The target is a cyanobacterial protein annotated as containing a putative restriction endonuclease domain: MIIEILSPKTAATDRGLKKQLYQDVFRTPDYFWFDPNSLEFKGFHLVDGEYEELPPNQQGWLWSKQLGLYLGIYESKLRFFSAEGQLIPIPQEVAEQEQQQRVQAEQQLTEMESLLSQYRERFGELPE

The starting binder is a nanobody, numbered sequentially along its chain: EVQLVESGGGLVQAGGSLRLSCVASGITVRISNLAWYRQPPGNERDWVATIVGGDIIYADSVKGRFTVSRDNAKNTLYLQMNSLEPEDTATYYCWDNNNNIWGQGTLVTVSS

Predicted complex (target, then binder):
Amino acid sequence: MIIEILSPKTAATDRGLKKQLYQDVFRTPDYFWFDPNSLEFKGFHLVDGEYEELPPNQQGWLWSKQLGLYLGIYESKLRFFSAEGQLIPIPQEVAEQEQQQRVQAEQQLTEMESLLSQYRERFGELPE
Amino acid sequence: EVQLVESGGGLVQAGGSLRLSCVASGITVRISNLAWYRQPPGNERDWVATIVGGDIIYADSVKGRFTVSRDNAKNTLYLQMNSLEPEDTATYYCWDNNNNIWGQGTLVTVSS
């Protein structure tokens, strides 16, 4: 599977000669291009030696049979979605989720320690 | 069949305003990747703006002067053009990325 990022210098080649090369020589099953400046987004699937343009689903996403994932535009970027429609997080987003979980766990621990301290003040030391 | 029909072009003085419409059929404007392009006389088509989902982006030359919007009930894409300059003179097209369909275009002429 190939995703070409278009630029003013490469766009004509990516739409023309590179597409034909991936179709005829490499026989790449899935070929996509994305222009980050205009949000132009196209995808093609190889059927009987020729690329057929991929139709969008109801969200405007294109299915990659080779990956088993959707590709779509989210917050002006090209992103992956699961077959069930869930956004696949990037490593930065995964790290942020893990940090939030750690902060929440620390807050719960602090609350528990406060409750235990209040208990000790009223009832004395807790059994071991 | 997908069709895009632009309207609202005309002659306007520099500093003036126009609103262009693109009425769509065969697609749903709310979910489509749609763009405005313009072709100045004797030149290639230039990208103006794109709307897809909740994202709207503009070419630098039109930022702050042009605004894209859509009316989902009328299945219509709009381009509000303010502070028009003679350099904005062009035929304006709407384009459907997903089907690679262009409208017929609407001519905007900005006189000095």

The site centers on the target's Asn37 to Lys42, a loop running into a strand, flanked by its Pro56, Gln58 and Ile73 to Ser76. All structures and binding effects here come from computation, not experiment. Mutations always refer to the nanobody.

What happens with Asn33His in CDR1 and Ile57Val in CDR2? The variant is a better predicted binder and becomes the current lead. Histidine keeps asparagine's hydrogen bond to the backbone of target Leu39, while the shorter valine stays against Leu39 but lets go of Ser38. These contacts don't explain the gain.

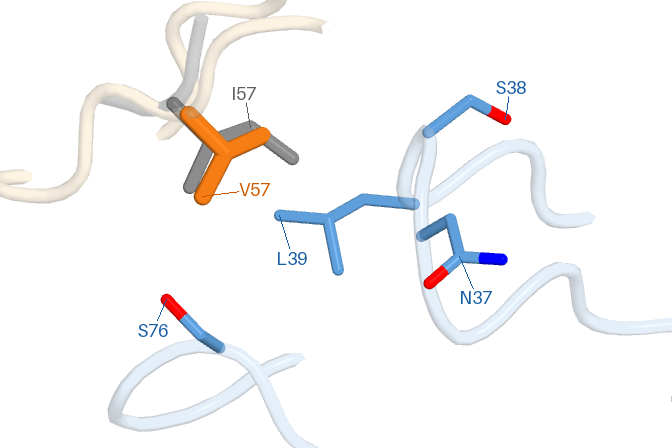
Ile57Val near target Ser38 and Leu39, with the old side chain gray, the new one orange and target residues blue. These views use one predicted model apiece and draw its polar contacts as dashes; the text follows the consensus of the predictions, so the two can differ.

How about His33Arg with Thr50Asp in CDR2? The modelled interaction gets much weaker, and the nanobody cannot be placed reliably. His33 and Thr50 hydrogen-bond to the backbone of target Leu39 and Ser38. Arginine may be too long for that job, and aspartate normally cannot donate a hydrogen bond.

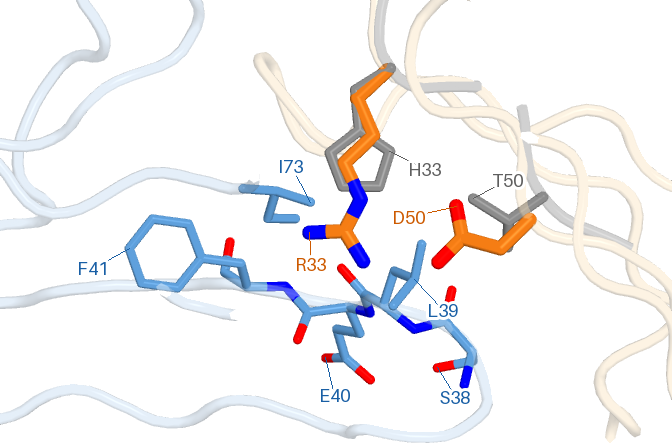
His33Arg and Thr50Asp overlaid on the lead's pose, near target Ser38 and Leu39.

What does His33Asn do alongside Asn98Tyr in CDR3? This is a poorer predicted binder, with an uncertain pose. Asn33 already bonded to target Leu39 in the starting design, while tyrosine puts a large ring where Asn98 rests on target Pro56. Either change could be responsible.

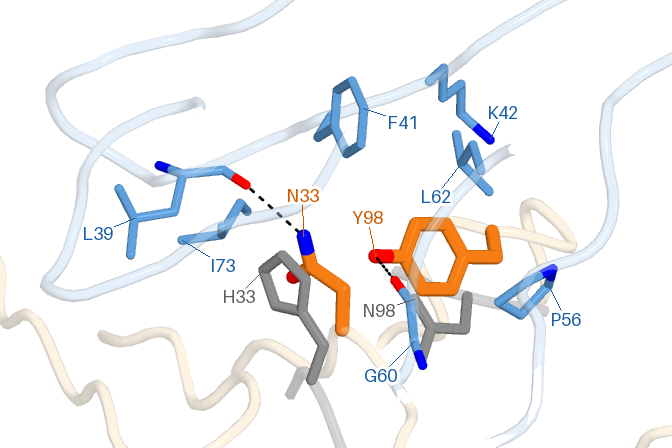
Asn98Tyr and His33Asn near target Leu39 and Pro56.

Where do His33Trp, Thr50Pro and, in CDR3, Asn97Leu take the design? They are predicted to impair binding severely, leaving no dependable pose. In the lead, all three side chains bond to target backbone, Asn97 at Phe41. Proline and leucine have no polar side-chain groups to offer, and tryptophan may crowd the strand.

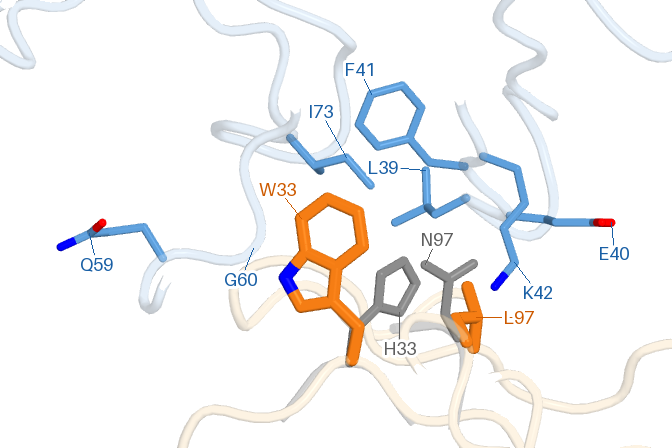
Asn97Leu and His33Trp overlaid on the lead's pose, near target Leu39 and Phe41.

What about Thr50His and Val52Gln in CDR2, plus Asn97Met? The combination is computed to be highly unfavorable, and its placement is unresolved. Val52 only grazes target Leu39 and Ile73, so the likelier costs are disturbing Thr50's bond to target Ser38 and removing the amide that reaches target Phe41.

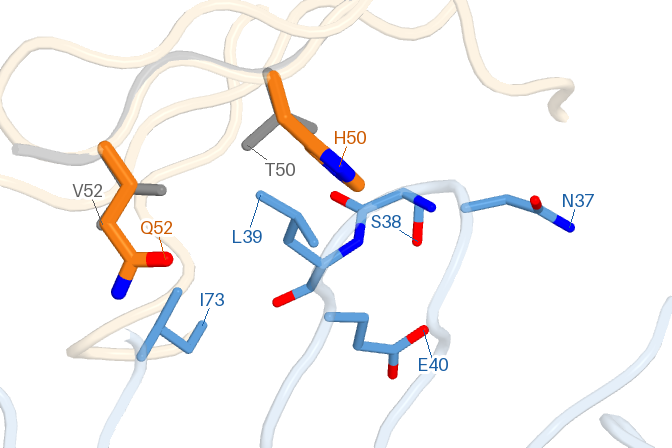
Val52Gln and Thr50His overlaid on the lead's pose, near target Ser38, Leu39 and Ile73.

How do Thr50Gln and Asn98Trp fare? The pair is predicted to be strongly deleterious, with no clear binding mode. Glutamine can donate a hydrogen bond but may overshoot target Ser38, and tryptophan may be too bulky beside target Pro56.

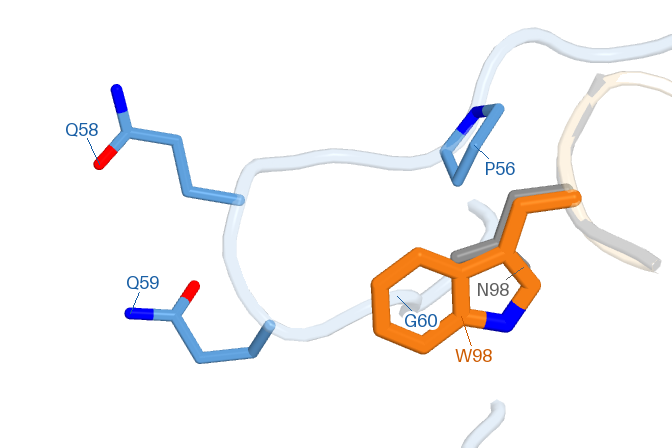
Asn98Trp overlaid on the lead's pose, near target Pro56 and Gly60.

What follows from Asn97Val and Asn100Met, both in CDR3? Predicted binding falls sharply, and the pose becomes unreliable. Asn100 only brushes target Lys42, whereas Asn97 bonds to target Phe41 through its side chain and Lys42 through its backbone. Losing the amide at 97 is the more plausible cause.

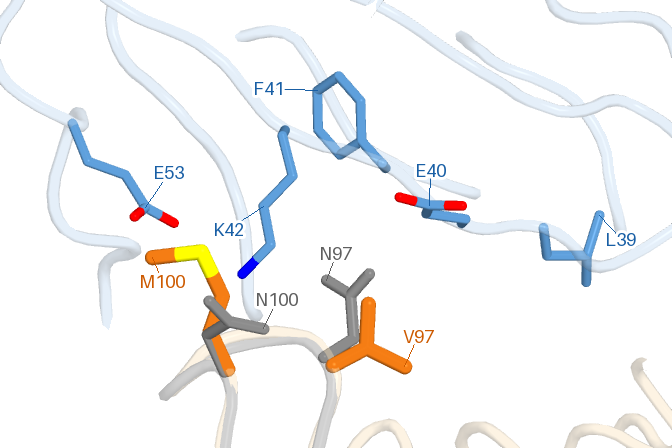
Asn97Val and Asn100Met overlaid on the lead's pose, near target Phe41 and Lys42.

What is the effect of His33Tyr, Asp55Glu in CDR2, and Asn100Glu? The result is a far poorer predicted binder without a trustworthy pose. Asp55 lies against target Glu75 and hydrogen-bonds to Ser76. Glutamate keeps the charge but shifts its reach, while tyrosine may not reproduce His33's bond to target Leu39.

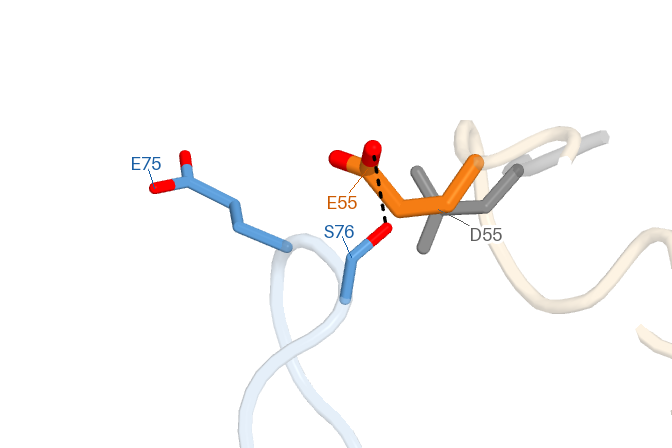
Asp55Glu beside target Glu75 and Ser76.

What happens when CDR2 takes Val52Thr, Asp55Gly and Val57Asn? The modelled interaction gets stronger, and all three carry forward into the current lead. Thr52 stays as peripheral as valine was. Gly55 gives up aspartate's bonds to target Ser76, but neighboring Gly54 now bonds backbone to backbone with target Glu75 and Ser76. Asn57 keeps the contact with target Leu39 and adds hydrogen bonds to Ser76 and the Asn37 backbone, while Thr50 also settles against Leu39.

Glycine's flexibility may let the loop fit closer, and it removes a negative charge near target Glu75, though no mutation can be credited alone.

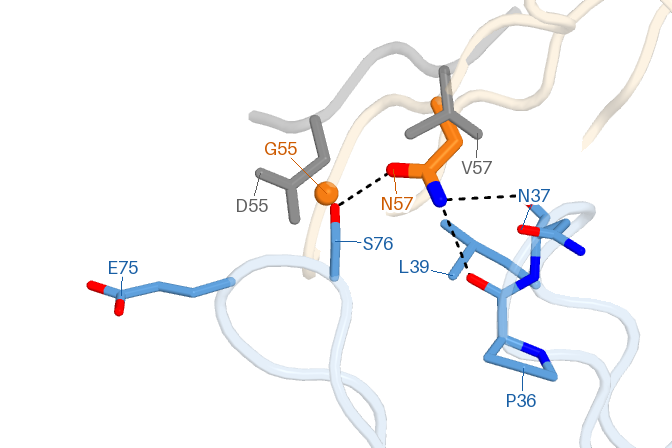
Val57Asn and Asp55Gly near target Asn37, Leu39, Glu75 and Ser76.

How does this lead respond to Gly54Lys in CDR2 with Trp95Lys and Asn97Phe in CDR3? The set is computed to be very unfavorable, with no settled pose. Lysine could disturb Gly54's close backbone pairing, and phenylalanine lacks Asn97's amide. Lys95 might complement target Glu40 in charge, but it sacrifices the broad ring that lay against that residue.

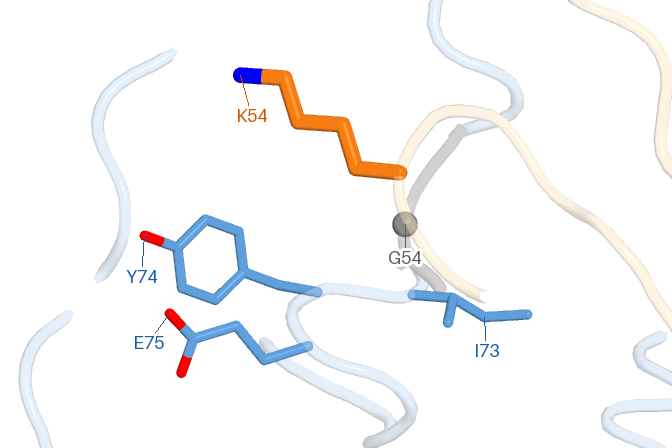
Gly54Lys overlaid on the lead's pose, near target Tyr74 and Glu75.

What about Thr50Ile, Gly54Gln and Ile56Arg, all in CDR2? They are predicted to impair binding badly, and the docking is doubtful. Isoleucine lacks the hydroxyl that bonds to target Ser38, and glutamine may restrict the turn beside target Glu75. Ile56 only skims target Ser76, so arginine's role is unclear.

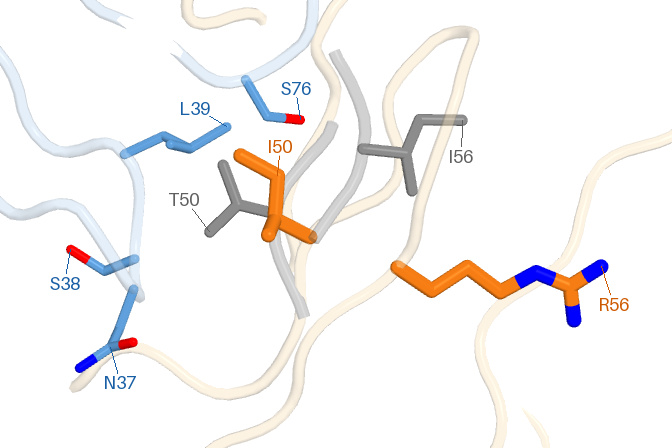
Thr50Ile and Ile56Arg near target Ser38, Leu39 and Ser76.

What do His33Ser and Trp95Tyr do? The modelled interaction weakens greatly, and no reliable complex emerges. His33 both bonds to and leans on target Leu39, which serine may be too short to do. Tyrosine stays aromatic but offers target Glu40 less surface than tryptophan.

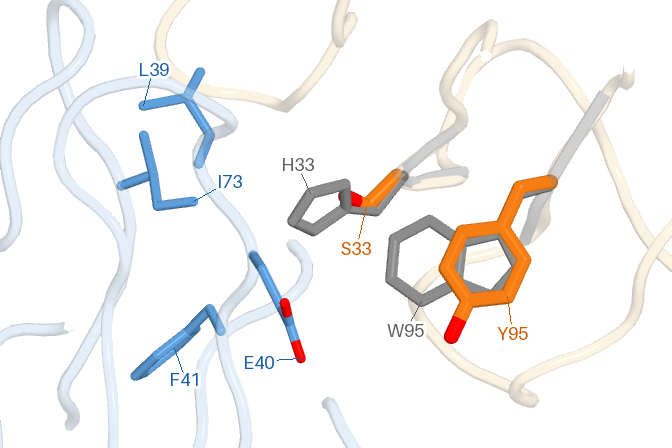
His33Ser and Trp95Tyr overlaid on the lead's pose, near target Leu39 and Glu40.

How do Ile31Val in CDR1 and Gly55Ala compare? This variant is a much poorer predicted binder, with an undetermined pose. Ile31 makes only slight contact with target Gln58, as does Gly55 with target Leu39 and Ser76, so the contacts don't explain the drop. The rearranged CDR2 may need glycine's freedom, although the earlier loop accommodated aspartate.

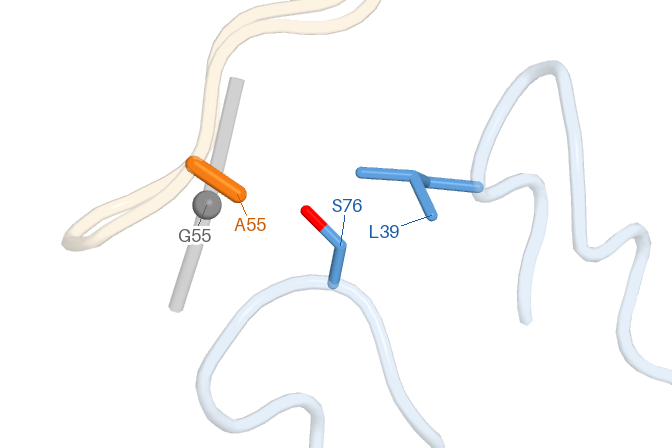
Gly55Ala beside target Leu39 and Ser76.

What comes of Ile31Tyr with Asn98Phe? The pair is predicted to be beneficial and gives the new current lead. Tyr31 rests against target Gln58, which isoleucine hardly reached. Phe98 loses a backbone hydrogen bond to target Lys42 but extends the contact from Pro56 to Phe41, Gly60 and Leu62. Covering this largely nonpolar patch plausibly helps. Tyrosine and tryptophan at 98 came with other mutations, so their poorer showing cannot be pinned on the rings.

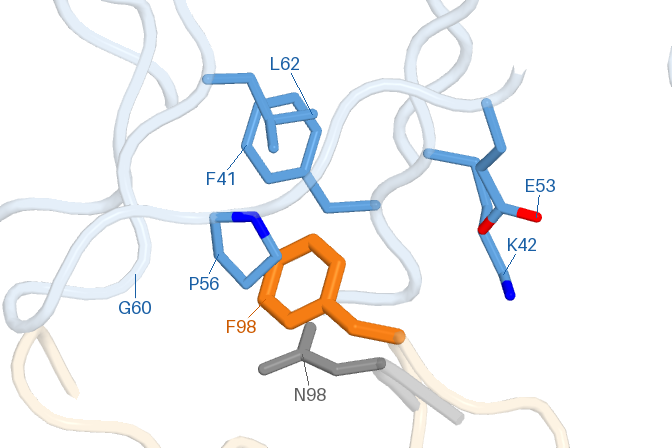
Asn98Phe among target Phe41, Pro56, Gly60 and Leu62.

What happens with Gly54Pro and Gly55Pro? They are computed to be strongly unfavorable, leaving the pose in doubt. Proline is rigid and has no backbone NH, so it probably disrupts the turn that pairs with target Glu75 and Ser76.

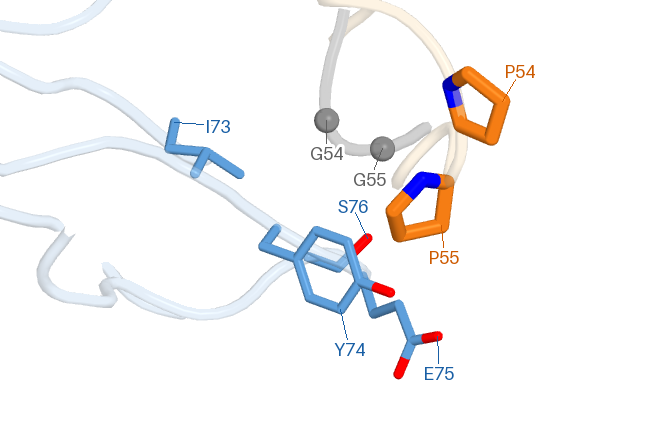
Gly54Pro and Gly55Pro overlaid on the lead's pose, near target Glu75 and Ser76.

And Tyr31Pro with Phe98Gln? Predicted binding drops steeply, with no convincing placement. The rings that met target Gln58 and the patch around Phe41 and Leu62 are both gone. Polar glutamine likely suits that patch poorly, and proline may distort CDR1.

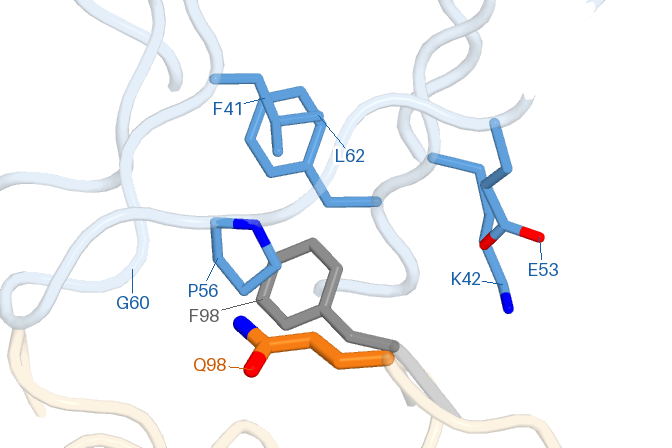
Phe98Gln overlaid on the lead's pose, near target Phe41, Pro56 and Leu62.

The best design carries Ile31Tyr, Asn33His, Val52Thr, Asp55Gly, Ile57Asn and Asn98Phe. It is a far better predicted binder than the start, with a confidently modelled interface: EVQLVESGGGLVQAGGSLRLSCVASGITVRYSHLAWYRQPPGNERDWVATITGGGINYADSVKGRFTVSRDNAKNTLYLQMNSLEPEDTATYYCWDNFNNIWGQGTLVTVSS

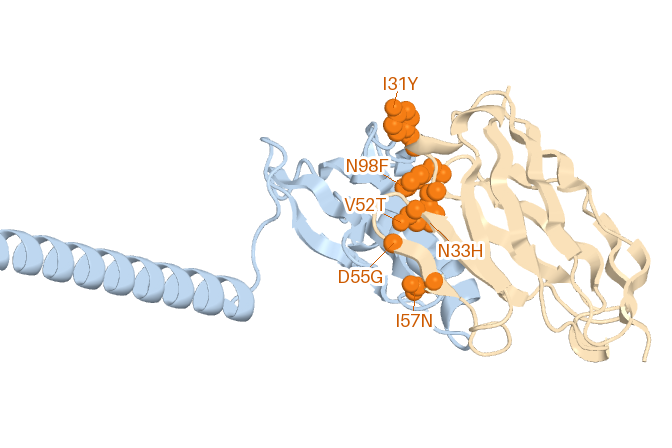
The final complex, with the target pale blue, the nanobody pale orange and side chains that differ from the start as orange spheres.

For this target, the predictions favor compact polar side chains that hydrogen-bond to its exposed backbone: nanobody His33 to Leu39, Thr50 to Ser38, Asn97 to Phe41, and Asn57 to Pro36 and Asn37. They also favor glycines at 54 and 55, with Gly54 pairing against target Glu75 and Ser76. Aromatic rings surround this polar center: nanobody Phe98 on the nonpolar patch, Tyr31 on Gln58, Trp95 on Glu40, and the unmutated framework Trp47 on Asn37 and Ser38.

They disfavor bulkier or charged replacements at 33 and 50, nonpolar ones at 50 and 97, substitutions in the finished glycine turn, and removing the rings. Since every variant combined mutations, these preferences are firmer as a pattern than at any single position.